Target, a Fusobacterium tetratricopeptide repeat protein (possibly a single domain of it): MAANYEKMGDYENAAKYYFKVITEENRRDTWIYKKAGAVFKKIGKYVEALDCYKKAKEFNGKNSSKEIDAEIAWLERKMK

Starting binder, a nanobody: QVQLVESGGGSVQAGGSLRLSCAASGSISGFEVMAWFRQAPGKGREGVAVIWGSPIYSDAVKGRFTISQDNAKNTLYLQMNSLKPEDTAMYYCAATRRFIFRRYIFLAEKYDYWGQGTQVTVSS

The predicted pose of the binder on its target:
Amino acid sequence: MAANYEKMGDYENAAKYYFKVITEENRRDTWIYKKAGAVFKKIGKYVEALDCYKKAKEFNGKNSSKEIDAEIAWLERKMK
Amino acid sequence: QVQLVESGGGSVQAGGSLRLSCAASGSISGFEVMAWFRQAPGKGREGVAVIWGSPIYSDAVKGRFTISQDNAKNTLYLQMNSLKPEDTAMYYCAATRRFIFRRYIFLAEKYDYWGQGTQVTVSS
Repeated sequence: MAANYEKMGDYENAAKYYFKVITEENRRDTWIYKKAGAVFKKIGKYVEALDCYKKAKEFNGKNSSKEIDAEIAWLERKMK
Repeated sequence: QVQLVESGGGSVQAGGSLRLSCAASGSISGFEVMAWFRQAPGKGREGVAVIWGSPIYSDAVKGRFTISQDNAKNTLYLQMNSLKPEDTAMYYCAATRRFIFRRYIFLAEKYDYWGQGTQVTVSS
């Protein structure tokens, strides 16, 4: 679990863990993509972060999340 | 296990339209990404359109082609309008259950389910 890497501020290793989990496992839940997106954002991987947040939004379906929408908007502005 | 079978290919004059179908032998809701690829004679296999949450198109087909899916029918579609001779190719349906970052969605090696292909020939 990457929670220990995040608590220690080792975001590069947390990102490697989340990259592996989301690309090698068929995880279809909002939580894992939100966590991955936050970590990728922290280390400046904004394209990857945006993909994760968009997937998190997709798995929410019609449920709204102001947090996810705000992160998407921030990332889209940052990369224009 | 899940098999993909394309249909709807054929010969058409430039400016014409065709609609390709990709029927799956099982549920397509378990696929993370579905896509259309094409391969012209003497060329590599190239991505055409991908459903990555929402549709994404190559520059070569943007504005002319529309990808869609019907989960109830387990079918992926490609509506091809304003066809050009350079669209002549074997068209393949592809899918994977794995997450793909968008920068890699047009890379054929990211997909592990493939149909046998349907030929599209566009004459001038």

The site is mostly helical, with a hydrophobic patch around the target's Phe19, Ile22 and Phe40, acidic Glu48 and Asp51, basic Lys54 and Lys55, and a loop carrying Asn26 and Arg28. Numbering is sequential along each chain, not an antibody scheme. All structures and binding outcomes here are computed, and none has been tested experimentally. Each trial mutates the best binder so far, called the template.

What is the predicted binding consequence of F31S, R97L and F101Y?

Result: Decline, a large one, with no reliable pose. The binder's Phe31 and Arg97 contribute little contact, but its Phe101, in CDR3, packs against target Phe19, Ile22, Thr23, Phe40, Glu48, Asp51 and Cys52. A hydroxyl may be hard to bury there.

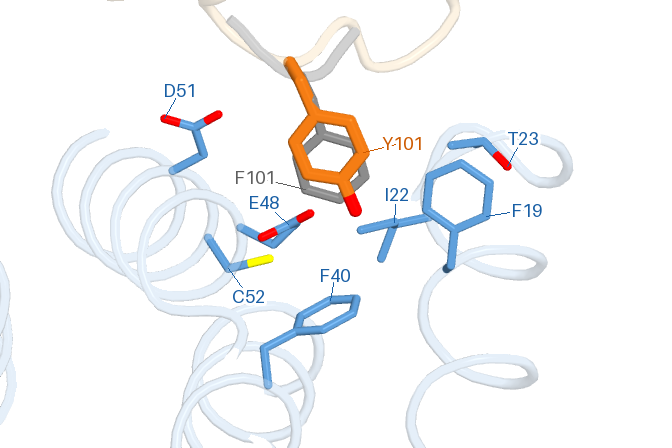
F101Y beside target Phe19, Ile22, Phe40 and Asp51, with the old side chain gray, the new one orange and the target blue. Only one of the repeated predictions is pictured each time, with dashes for its possible hydrogen bonds; the text follows the consensus of the predictions, so the two can differ.

With G30K, E32Y and R102P, is binding tightened or loosened?

Result: Greatly loosened, by the model's account, and no clear pose remains. In CDR1, Gly30 only grazes target Arg28, while Glu32 forms salt bridges to target Arg28 and Lys55. CDR3's Arg102 pairs with target Asp51. Tyrosine and proline cannot replace those charges.

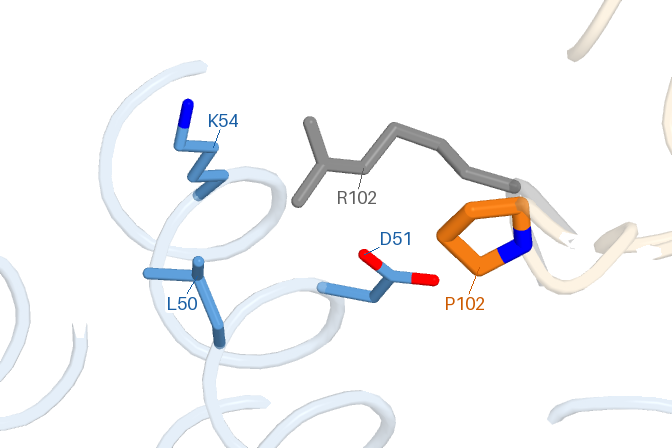
R102P overlaid on the template's pose, near target Leu50, Asp51 and Lys54.

Do F99I and F101T improve binding, or are they a liability?

Result: They are a severe predicted liability, leaving the pose uncertain. CDR3's Phe99 lies against target Ile22, Tyr33 and Lys55. Smaller, branched side chains probably cannot cover what it and Phe101 do.

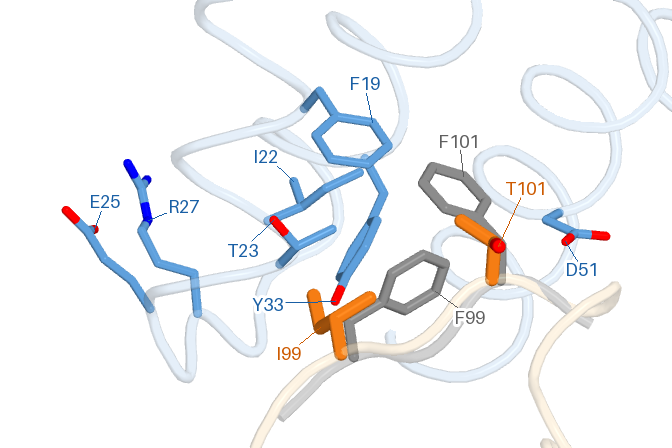
F99I and F101T overlaid near target Phe19, Ile22 and Tyr33.

Does the R98F, F99L, F101Y variant retain, exceed or fall short of the template's binding?

Result: It is predicted to fall far short, with no dependable placement. The binder's Arg98 only brushes target Thr23, so suspicion rests more on the altered packing at 99 and 101.

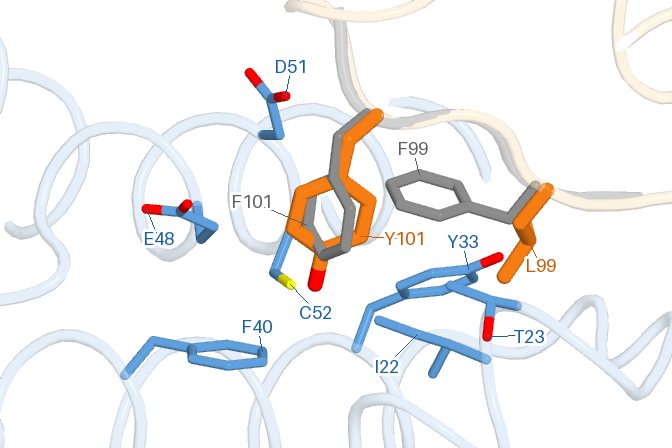
F101Y and F99L overlaid near target Ile22, Tyr33 and Phe40.

What verdict describes the binding consequence of F101R and R102N?

Result: Decline, steep in the prediction, with the pose unresolved. Arginine brings charge to the largely hydrophobic patch that Phe101 fills, while asparagine gives up the salt bridge to target Asp51.

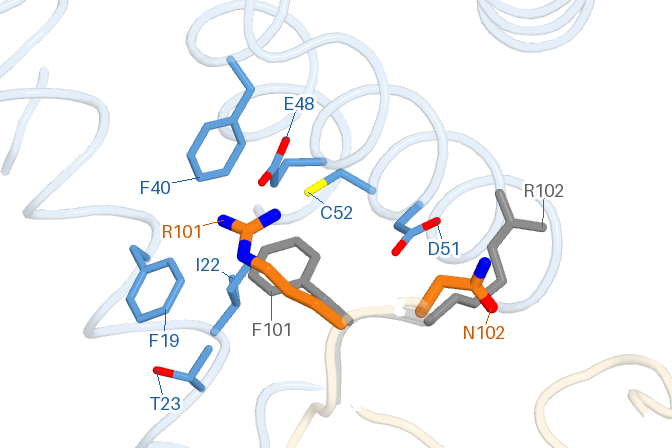
F101R and R102N overlaid near target Phe19, Phe40 and Asp51.

Do R97P, F99L and F101I tighten or loosen binding?

Result: They loosen it sharply, and the model finds no convincing pose. Both replacements for phenylalanine are hydrophobic, so ring shape may matter too. Proline could also distort CDR3 where Arg97 skims target Asn26.

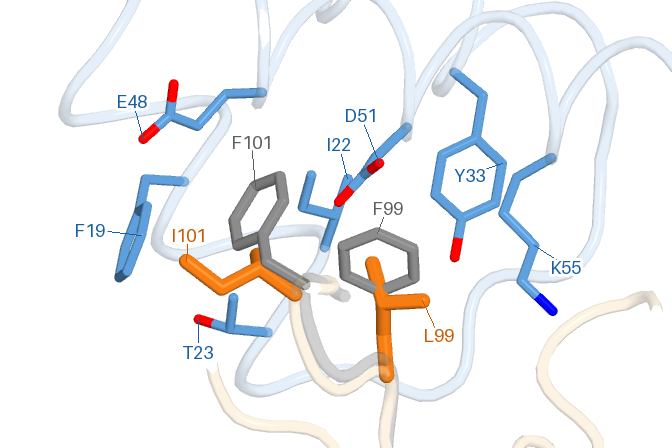
F99L and F101I overlaid near target Phe19, Ile22 and Tyr33.

Are E32Y and W52Y an improvement or a liability?

Result: A major predicted liability, without a settled pose. The binder loses its acid facing target Arg28 and Lys55. It also shrinks CDR2's Trp52, which rests on target Asp51, Lys54 and Lys55. Either change could be responsible.

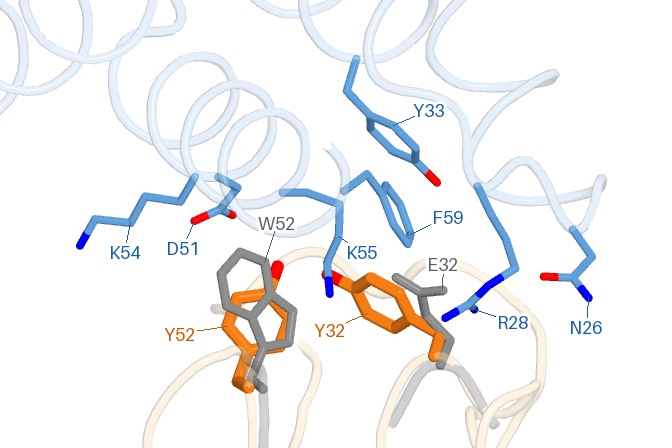
E32Y and W52Y near target Arg28, Asp51, Lys54 and Lys55.

Does the E32D, F101W variant match, exceed or fall short of the template?

Result: It exceeds it in predicted binding and becomes the template. Asp32 keeps both salt bridges and now packs against target Arg28, though it sits near the like-charged target Glu58. Trp101 keeps the old ring's partners except target Ile22, and the binder's Gly30 gains a backbone hydrogen bond to target Arg28. A shorter acid and a broader ring may fit more snugly, but their contributions cannot be separated.

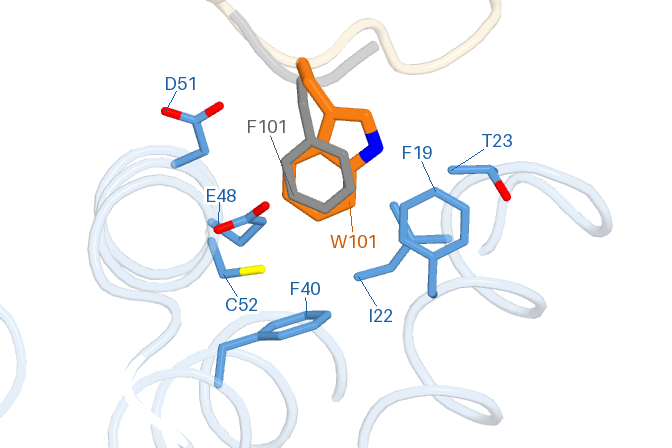
F101W among target Phe19, Thr23, Phe40, Glu48 and Asp51.

What do G30L and F99Y do to binding?

Result: Decline, large as computed, with no trustworthy pose. Leucine may disturb the backbone through which Gly30 bonds to target Arg28, and tyrosine adds a hydroxyl where Phe99 meets target Ile22.

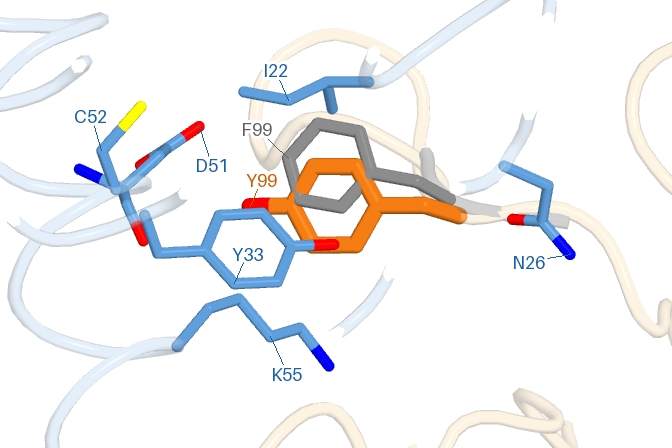
F99Y overlaid near target Ile22, Tyr33 and Lys55.

With G30N, F31W and G53P, is binding tighter or looser?

Result: Far looser in the model, which cannot place the binder firmly. Phe31 just reaches target Arg28, and CDR2's Gly53 skims target Lys55 and Glu58. Such light contacts explain little, but replacing Gly30 and Gly53 may reshape both loops.

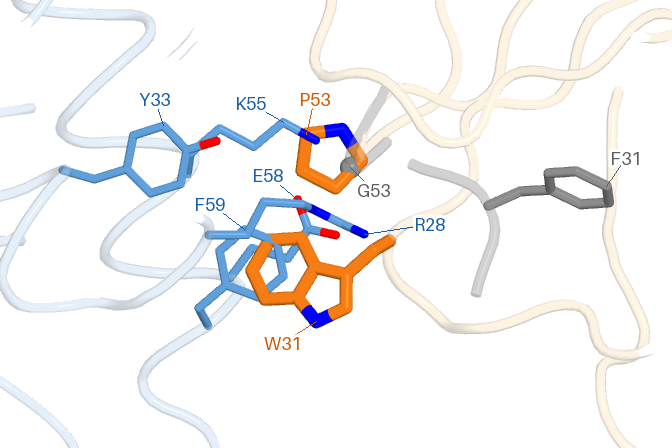
F31W and G53P overlaid near target Arg28, Lys55 and Glu58.

Do D32E, G53N and R98G help binding or harm it?

Result: They are predicted to harm it badly, and the pose becomes uncertain. Glutamate at 32 made the salt bridges in the starting binder, so reverting is unlikely to explain everything. Asn53 might crowd the target, or Gly98 might slacken CDR3 beside target Thr23, Glu24 and Asn26.

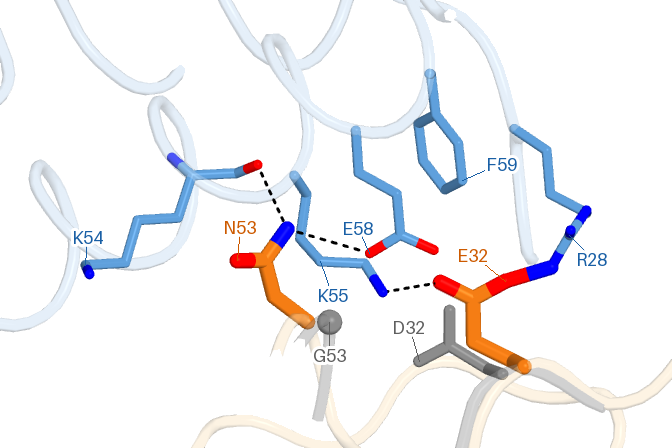
D32E and G53N near target Arg28, Lys55 and Glu58.

Does the R98L, F99W, W101Y variant retain, exceed or fall short of the template's binding?

Result: It falls far short in the prediction, with no clear pose. Positions 99 and 101 stay aromatic, which suggests that each needs a particular fit, although losing Arg98 may also count.

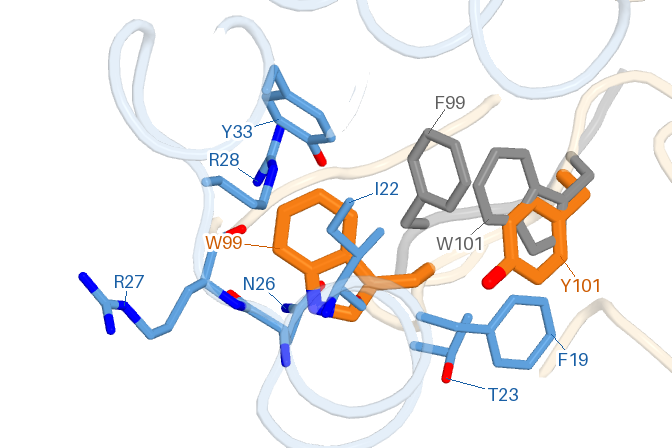
W101Y and F99W overlaid near target Phe19, Ile22 and Tyr33.

What verdict sums up the effect of G30P and R98K on binding?

Result: Decline, as predicted, though the binder still docks. Pro30 only grazes target Arg28, without glycine's hydrogen bond. Lys98 brushes target Asn26 but no longer reaches target Thr23 or Glu24, so preserving charge may not preserve arginine's reach.

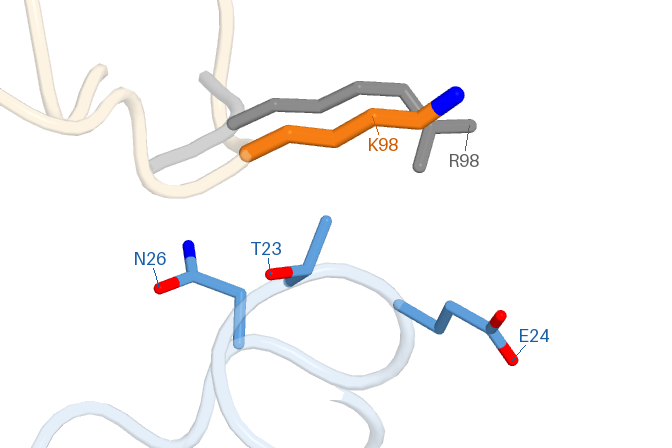
R98K near target Thr23, Glu24 and Asn26.

Is binding tightened or loosened by D32Y and F99I?

Result: Much loosened, with no reliable modelled pose. The binder gives up both its acid facing target Arg28 and Lys55 and its ring against target Ile22 and Tyr33.

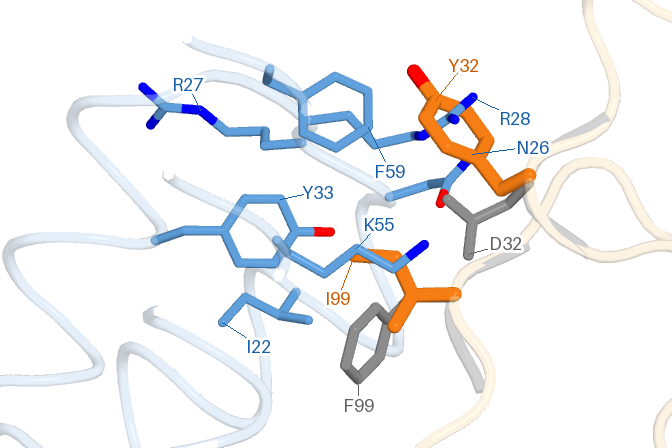
F99I and D32Y overlaid near target Ile22, Arg28, Tyr33 and Lys55.

Do P55V and I100T improve binding, or are they a liability?

Result: They improve predicted binding, and both are carried forward. Neither position, in CDR2 and CDR3 respectively, touches the target steadily before or after, so any effect is probably indirect. Asp32 is no longer close to target Glu58. Gly30 loses its hydrogen bond to target Arg28, so that bond appears dispensable.

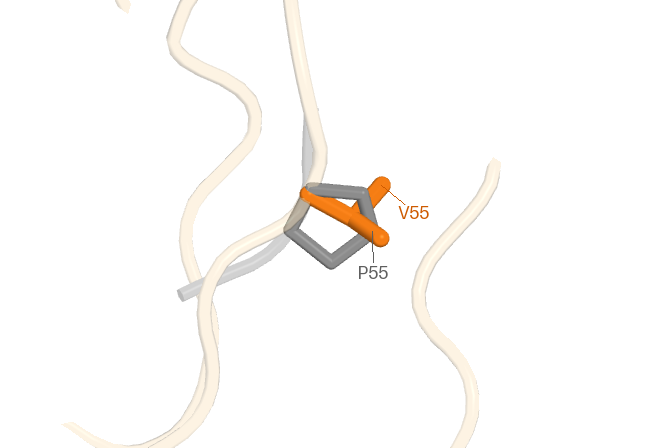
P55V, with no target residue near enough to draw.

Does the D32S, F99L variant match, exceed or fall short of the template?

Result: It is computed to fall far short, with the pose unresolved. Serine cannot form salt bridges with target Arg28 and Lys55. Leucine removes the ring of Phe99, a residue that in this template also makes a backbone hydrogen bond to target Asn26.

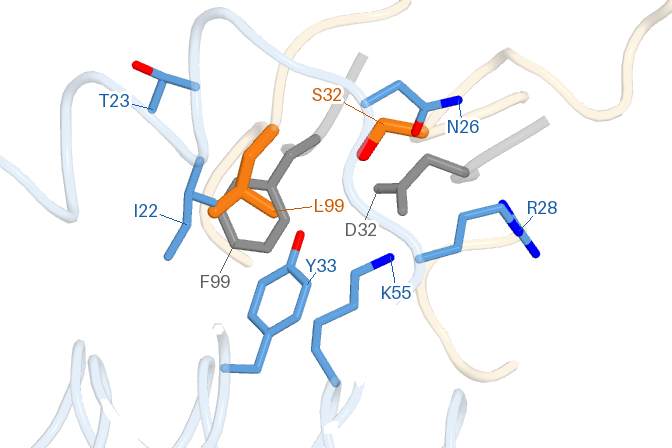
F99L and D32S near target Ile22, Arg28, Tyr33 and Lys55.

What follows for binding from V33P, R97Q and D112A?

Result: Improvement, by prediction, and this variant becomes the template. Binder positions 33 (CDR1) and 112 (CDR3) make no steady target contact before or after. Gln97 keeps arginine's backbone hydrogen bond to target Asn26. Its neighbor Arg98 gains a hydrogen bond to the backbone of target Glu24 and packs against target Asn26, while Asp32 again approaches target Glu58. The loops may be better positioned, but no single mutation can take the credit.

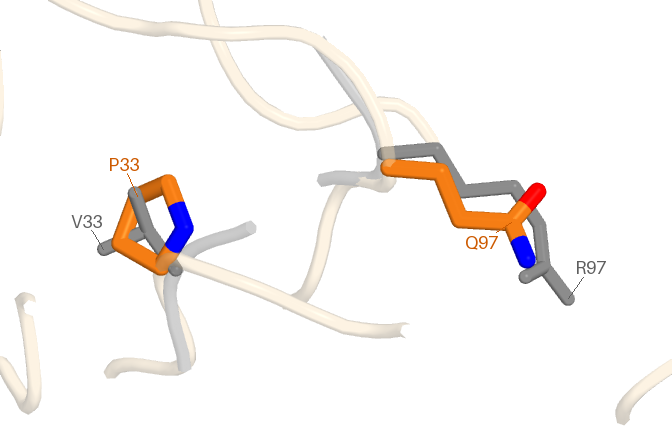
R97Q and V33P, with no target residue near enough to draw.

With D32E, R98P and R102E, is binding tightened or loosened?

Result: Greatly loosened in the model, with no convincing pose. Glu32 keeps its charge, but proline cannot supply Arg98's hydrogen bonds to the backbone of target Thr23 and Glu24. Glu102 turns attraction to target Asp51 into likely repulsion, which nearby target Lys54 may not offset.

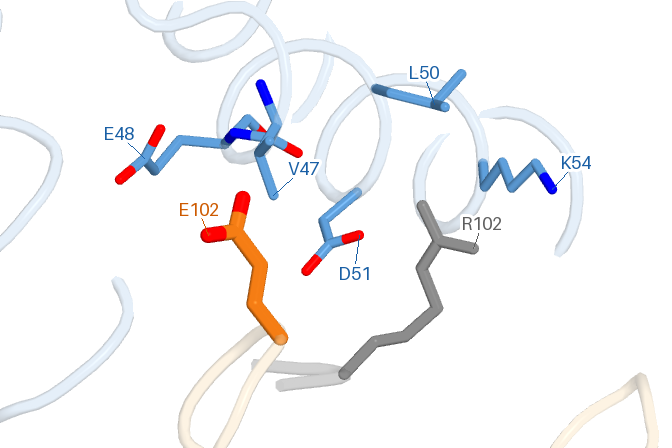
R102E overlaid near target Glu48, Asp51 and Lys54.

The best design combines E32D, V33P, P55V, R97Q, I100T, F101W and D112A. Its modelled interface is confident, and its predicted binding is far better than the starting nanobody's.

Final sequence: QVQLVESGGGSVQAGGSLRLSCAASGSISGFDPMAWFRQAPGKGREGVAVIWGSVIYSDAVKGRFTISQDNAKNTLYLQMNSLKPEDTAMYYCAATQRFTWRRYIFLAEKYAYWGQGTQVTVSS

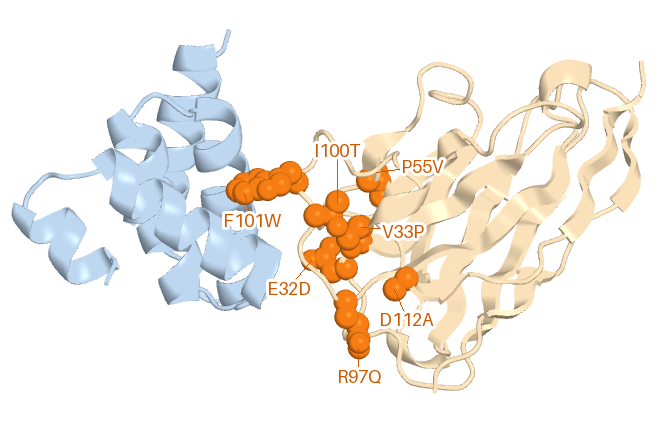
The final complex, with the target pale blue, the binder pale orange and the side chains changed from the start as orange spheres.

What does this target want from a binder? The predictions favor an aromatic core: tryptophan at 101 against target Phe19 and Phe40, phenylalanine at 99 against target Ile22 and Tyr33, and tryptophan at 52 along target Asp51, Lys54 and Lys55. Around it they favor complementary charges, with aspartate at 32 for target Arg28 and Lys55, arginine at 102 for target Asp51, and arginine at 103 for target Glu48. The binder's Arg98 and its backbone at 97 and 99 engage the target from Thr23 to Asn26.

The predictions argue against replacing Phe99, putting tyrosine or a nonaromatic residue at 101, removing the charges at 32 and 102, or altering Gly30, Gly53 or Arg98. Because these mutations always came with others, each warning is an inference. With the core intact, positions that make no direct contact are also worth exploring.